Nanobody design against a Morganella morganii helix-turn-helix regulator

The nanobody covers a surface of helices and connecting loops, with hydrophobic and charged side chains, on a helix-turn-helix transcriptional regulator from Morganella morganii.

Target sequence: MSLNQSDRMSLNKSAGALIRDLRKKKKISGEVLAGFVGVTQQQISRYERGETELTLGKLQEIAGFLGLSFWQFTDLLYSYHIKYINKK

Starting nanobody: QVQLQESGGGLVQAGDSLRLSCAASGRSFSVYAMGWFRQAPGKEREFVAASGLTLKYADSVKGRFTISRNNAKNTVYLQMNSLKPEDTAVYYCVAIVVDLSSSSSDLDLRGYWGQGTQVTVSS

In silico complex, binder last:
Amino acid sequence: MSLNQSDRMSLNKSAGALIRDLRKKKKISGEVLAGFVGVTQQQISRYERGETELTLGKLQEIAGFLGLSFWQFTDLLYSYHIKYINKK
Amino acid sequence: QVQLQESGGGLVQAGDSLRLSCAASGRSFSVYAMGWFRQAPGKEREFVAASGLTLKYADSVKGRFTISRNNAKNTVYLQMNSLKPEDTAVYYCVAIVVDLSSSSSDLDLRGYWGQGTQVTVSS
Repeated sequence: MSLNQSDRMSLNKSAGALIRDLRKKKKISGEVLAGFVGVTQQQISRYERGETELTLGKLQEIAGFLGLSFWQFTDLLYSYHIKYINKK
Repeated sequence: QVQLQESGGGLVQAGDSLRLSCAASGRSFSVYAMGWFRQAPGKEREFVAASGLTLKYADSVKGRFTISRNNAKNTVYLQMNSLKPEDTAVYYCVAIVVDLSSSSSDLDLRGYWGQGTQVTVSS
């Protein structure tokens, strides 16, 4: 597999971590988020652990329930991702 | 800071209808989305319906339940038709609200739960 696959897996984990951290800060349970975006709670958990990829539309919907536009989410994701790839 | 109050629960017969209401109250907020969950005795809480960007329904209630909102009253409704004994549960209102007292450039959203209202459907 290519370096691009490794980068995508790392980005998925950063996005999942950001979703989880924002959700917890706003006191929105995984159960509530799952219901409002039309997926199972298990699927939210998989997104948050970076175990599956999000479509752009689903990401936009999730970001909205976390108080962010799609573009605000991607700005934070960039910052979050840089922190993750620099961690030891 | 924001409180949710459900009403409209009760004891009914299979095939009957009920309408649940949930009103959000407090200071300096607006409602982003509202929805309903339910928990039957001995079961995990499950999603029922939500009114957010779009309307969402659990498969088990599609075609029988209808969610609606009155934004001026910060109130969500759940019209429950063709009730079945398996609809027996405590129904919980959930709201995602914007805190208007914040001066942040980002939306300051917060989740709240109501206390629940009992719906009992006898056969």

All structures and binding outcomes here are computed, not measured. Numbering runs sequentially along each chain rather than following an antibody scheme. Target residues are marked as such, and all others belong to the nanobody. Each variant is built on and compared with the current lead, initially the starting nanobody.

Q: L109 in CDR3 packs against target F65, L66 and G67. What does L109V do?

A: It is predicted to strengthen binding and becomes the current lead. Valine keeps target L66 and G67 and trades F65 for K26. L53 also gains contact with target E61, and I96 with target F36. The shorter hydrophobic side chain may let the loops settle more snugly.

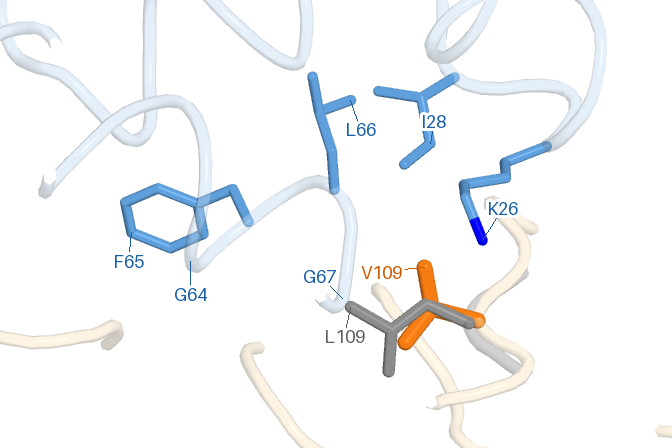
L109V beside target K26, L66 and G67, with the old side chain gray, the new one orange and target residues blue. These views use one predicted model apiece and draw its polar contacts as dashes; some don't hold up in repeat predictions, and the text doesn't count them.

Q: Y32 in CDR1 lies against target G64 and F65 and hydrogen-bonds to the G64 backbone. How does Y32K fare?

A: Predicted affinity rises, and the edit is carried forward. Lysine makes the same contacts as tyrosine, so they do not explain the gain.

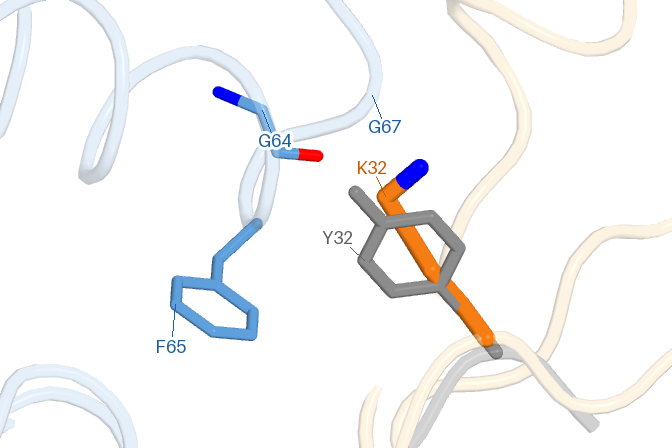
Y32K with target G64, F65 and G67.

Q: G35 in CDR1 only grazes target F36. What follows from G35K?

A: The variant is a far poorer predicted binder and is dropped. No reliable bound arrangement emerges. A long, charged side chain probably cannot fit beside the target's aromatic ring.

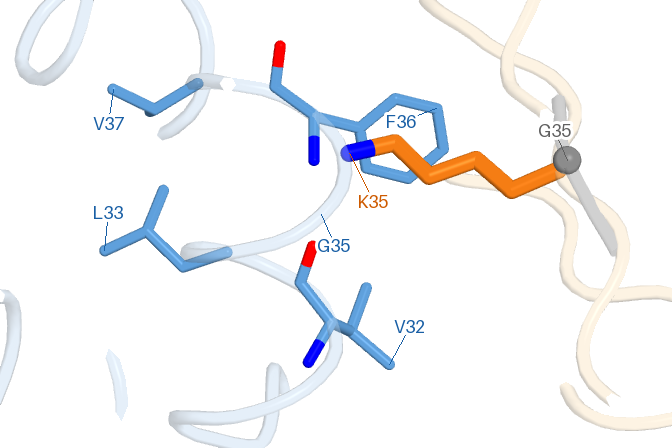
G35K laid onto the earlier design's pose, near target V32 and F36.

Q: A50 in CDR2 rests on target F36. What is the effect of A50Y?

A: Predicted affinity falls sharply, and alanine stays. Tyrosine touches target F36 and F65, but A33 and L53 lose target F65, and L53 also loses target E61. The ring seems to push neighboring residues off the surface.

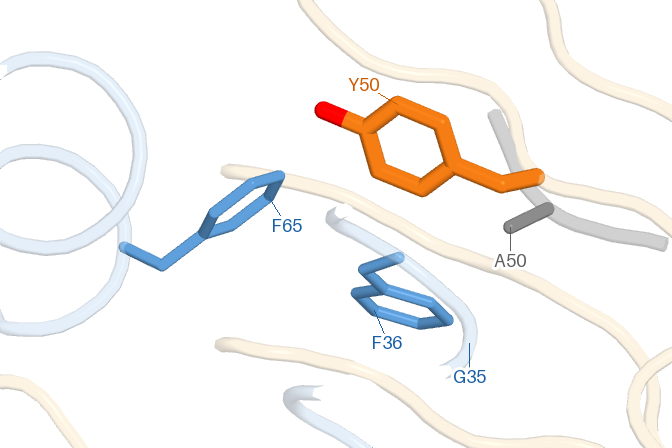
A50Y with target F36 and F65.

Q: K32 packs against target G64 and F65, with a hydrogen bond to the G64 backbone. What happens with K32V?

A: The edit is predicted to weaken binding and is rejected. Valine loses the hydrogen bond and only brushes target F65, although K56 gains a salt bridge to target E61. Valine probably lacks the reach that lysine and tyrosine share.

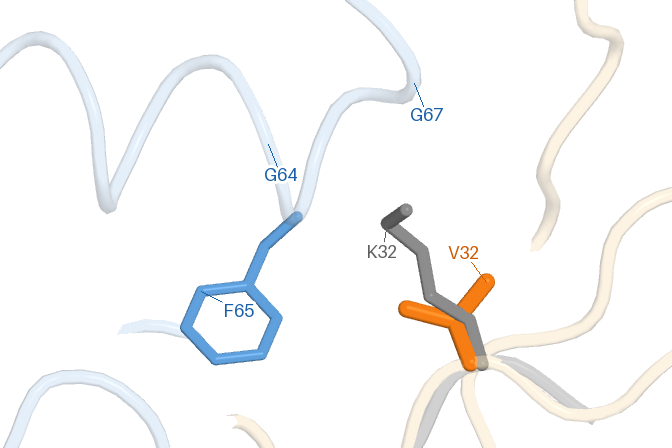
K32V with target G64 and F65.

Q: K56 in CDR2 touches target G38 in the current lead. How does K56N compare?

A: Predicted affinity is about the same, so lysine remains. Asparagine hydrogen-bonds to the backbone of target G35 and F36, which may offset the lost packing. A positive charge appears dispensable here.

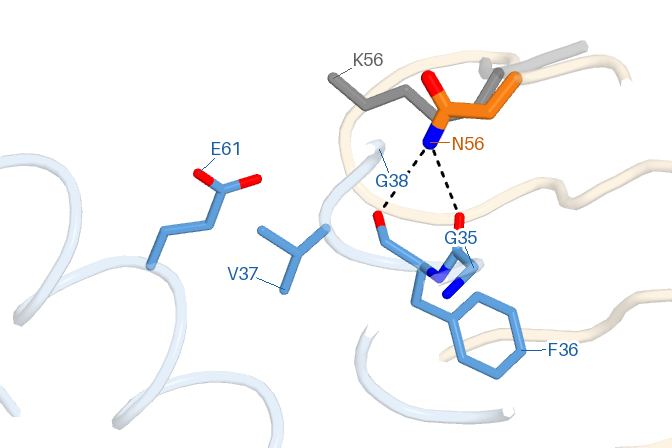
K56N with target G35, F36 and G38.

Q: L53 in CDR2 lies against target E61 and F65. What comes of L53I?

A: Predicted binding hardly changes, and leucine is retained. Isoleucine touches the same residues, as might be expected from its similar size and hydrophobicity.

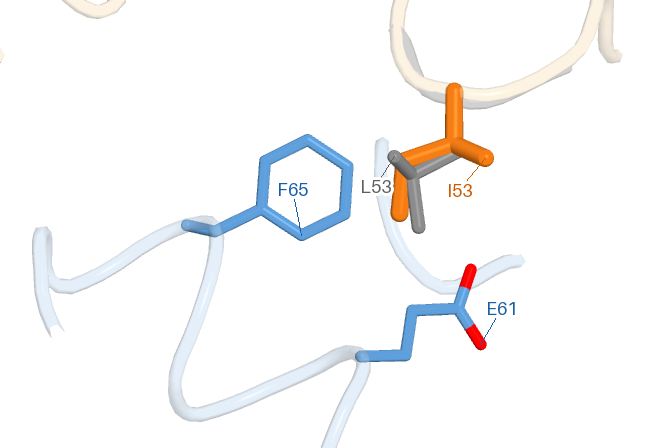
L53I with target E61 and F65.

Q: G52 in CDR2 makes only faint contact with target F36 and F65. What does G52L do?

A: It is predicted to weaken binding greatly and is discarded. Leucine packs against target F65, but A33 and L53 lose that ring, and L53 loses target E61. As with A50Y, added bulk appears to displace existing contacts.

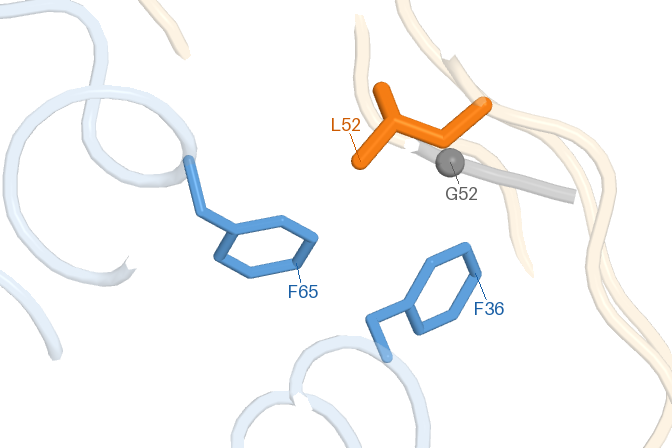
G52L with target F36 and F65.

Q: G35 sits at the fringe of contact with target F36. How does G35Y fare?

A: Predicted affinity drops steeply, so glycine stays. Again the complex cannot be modelled with confidence. Lysine and tyrosine differ in chemistry but are both large, which suggests that space is the problem.

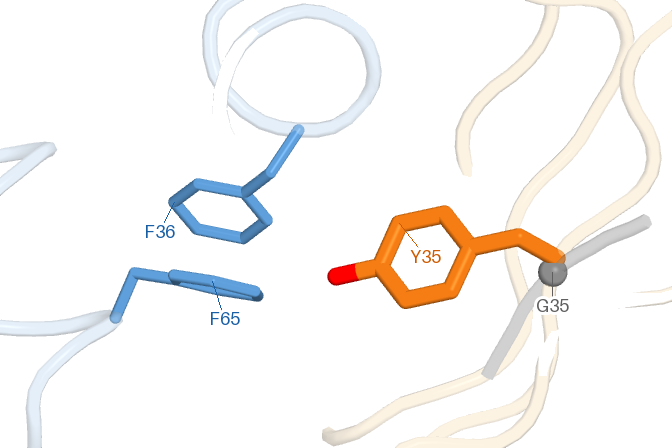
G35Y with target F36 and F65.

Q: G111 in CDR3 forms a backbone-to-backbone hydrogen bond with target K26. What follows from G111E?

A: The variant is a better predicted binder and becomes the current lead. In place of that bond, glutamate packs against target I28 and V32 and hydrogen-bonds to target S29, including its backbone. K56 gains a salt bridge to target E61, while K32 loses its hydrogen bond to target G64. Glutamate probably suits the site because its carbon stem covers hydrophobic surface while its carboxylate accepts hydrogen bonds.

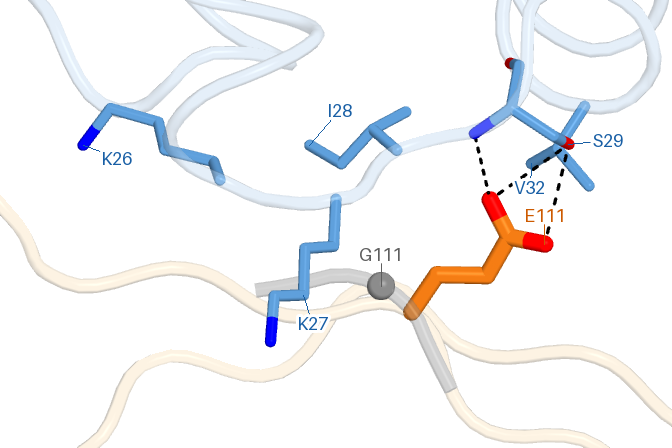
G111E with target K26, I28, S29 and V32.

Q: K56 now packs along target F36, V37 and G38 and forms a salt bridge with target E61, close to the like charge of target K58. What is the effect of K56M?

A: Predicted affinity falls, and the edit is not kept. Methionine retains only target G38, and A33, I96 and V109 also lose contacts. Since asparagine was tolerated in an earlier lead, the position may need a polar group more than a charge.

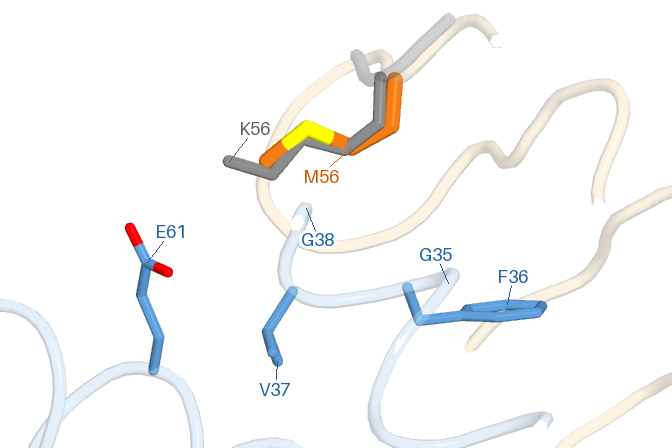
K56M with target F36, V37, G38 and E61.

Q: L107 in CDR3 packs against target G67, and its backbone hydrogen-bonds to target K26 and the G67 backbone. What happens with L107P?

A: Predicted binding is essentially unchanged, and leucine stays. Proline, which has no backbone NH to donate, keeps the bond to target K26 but loses its hold on G67. That hold seems to add little.

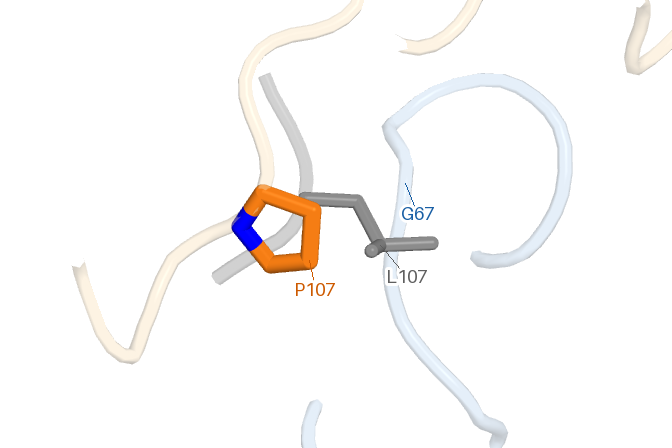
L107P with target G67.

Q: A33 in CDR1 touches target F36 and F65. How does A33W compare?

A: The variant is neither a better nor a poorer predicted binder, so alanine remains. Tryptophan touches the same rings, while K32, I96 and V109 lose contacts and R110 gains one with target K26. Any benefit from the larger side chain may be cancelled by those losses.

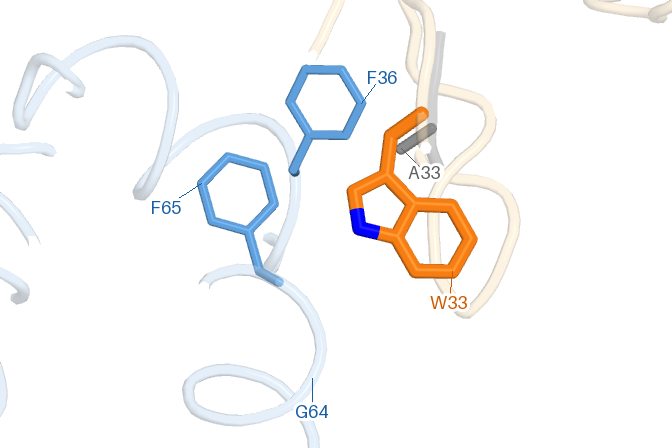
A33W with target F36 and F65.

Q: D106 in CDR3 rests against target L68 in the current lead. What comes of D106V?

A: Predicted affinity holds steady, and aspartate is retained. Valine also touches target L68, so the charge seems unimportant to this contact.

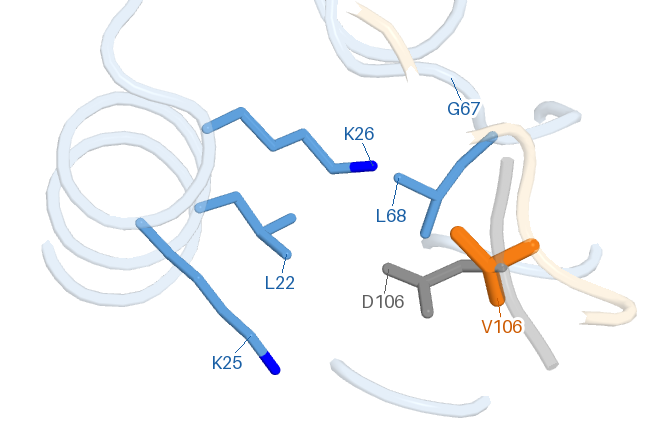
D106V with target K26, G67 and L68.

Q: R110 in CDR3 just brushes target K26. What does R110Q do?

A: It leaves predicted binding much as it was and is not adopted. Glutamine only skims target K26 and I28. The side chain is probably too peripheral for its charge to matter much.

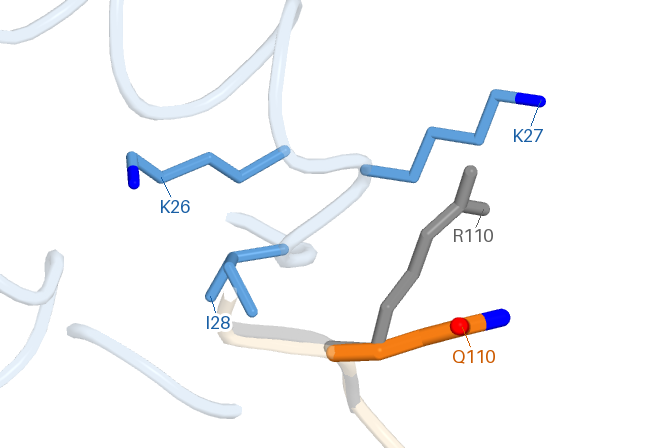
R110Q with target K26, K27 and I28.

Q: A50 packs against target F36. How does A50F fare?

A: It gives a much poorer predicted binder, and alanine stays. Phenylalanine reaches target V32, F36 and F65, but K32 loses target G64, A33 loses target F65 and K56 loses target V37. Tyrosine fared similarly, which points to the ring's bulk rather than its hydroxyl.

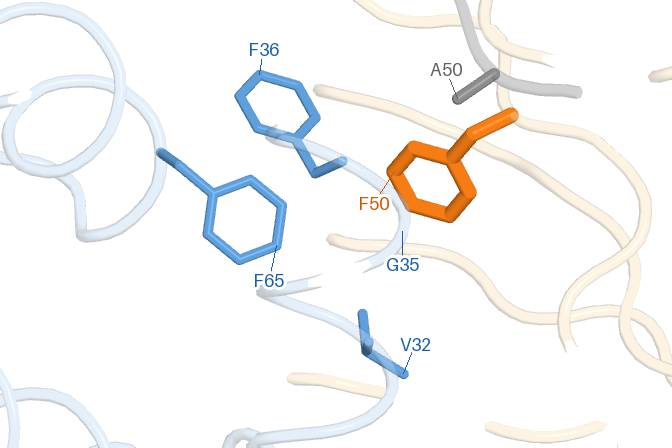
A50F with target V32, F36 and F65.

Q: D106 touches target L68. What follows from D106Y?

A: There is little change in predicted affinity, so the current lead stands. Tyrosine lies against target Q72 and L76 instead. With acidic, aliphatic and aromatic residues performing alike, this position appears permissive.

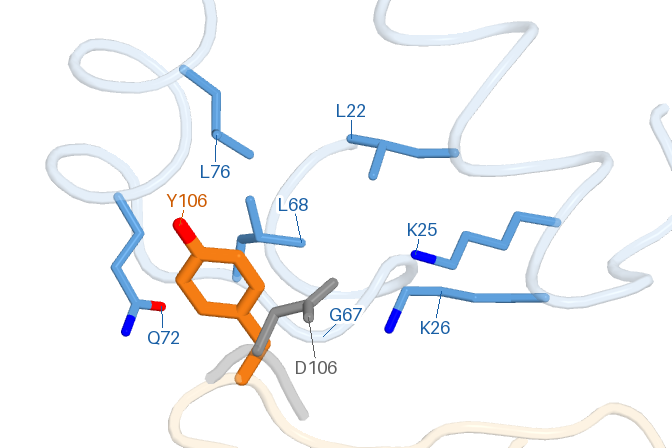
D106Y with target L68, Q72 and L76.

Q: V109 packs against target K26, L66 and G67. What is the effect of V109G?

A: The edit is predicted to weaken binding, and valine stays. Glycine only grazes target K26 and I28, while K32, A33 and I96 also lose contacts. With leucine also trailing valine, the site seems to prefer a compact side chain that still fills the space.

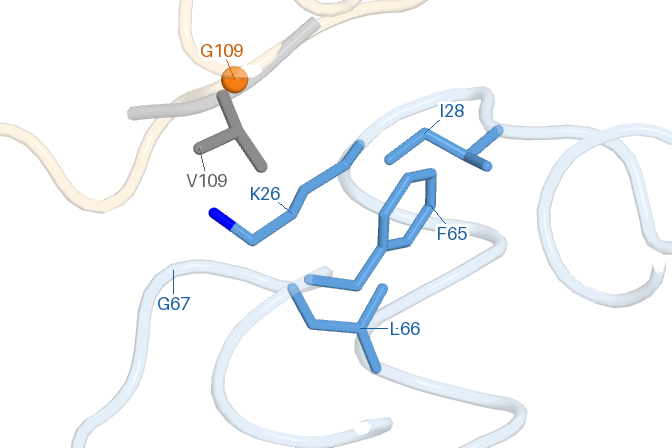
V109G with target K26, I28, L66 and G67.

The best design overall carries Y32K/L109V/G111E. It is a far better predicted binder than the starting nanobody, and its interface is modelled with confidence.

Final nanobody: QVQLQESGGGLVQAGDSLRLSCAASGRSFSVKAMGWFRQAPGKEREFVAASGLTLKYADSVKGRFTISRNNAKNTVYLQMNSLKPEDTAVYYCVAIVVDLSSSSSDLDVREYWGQGTQVTVSS

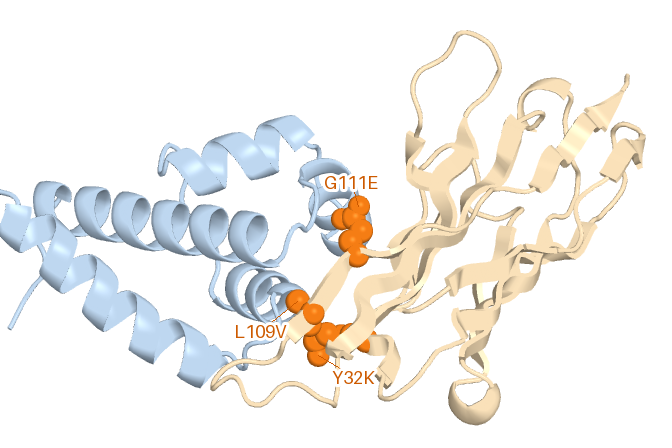
The final complex, with the target pale blue, the nanobody pale orange and the side chains that differ from the start as orange spheres.

The predictions favor a binder that fits closely over target I28, V32, F36 and F65. A33, A50 and I96 cover much of this hydrophobic patch together with F37, V94 and W113, while R45 pairs with target E31. The last five were never edited, so their roles are inferred from contacts alone.

Around that patch, the predictions favor compact, hydrophobic valine at 109 against target K26, L66 and G67, and glutamate at 111 to pack on target I28 and V32 and hydrogen-bond to target S29. Position 32 does best with the long side chain of lysine beside target G64 and F65. Position 56 appears to need a polar side chain, lysine or asparagine. Positions 33, 53, 106, 107 and 110 tolerate the edits tried without a predicted gain.

Above all, the predictions favor keeping G35, A50 and G52 small, since every bulky replacement tried beside target F36 and F65 brings a large loss in predicted affinity. The other things to avoid are shortening position 32 to valine, removing the side chain at 109 and putting nonpolar methionine at 56.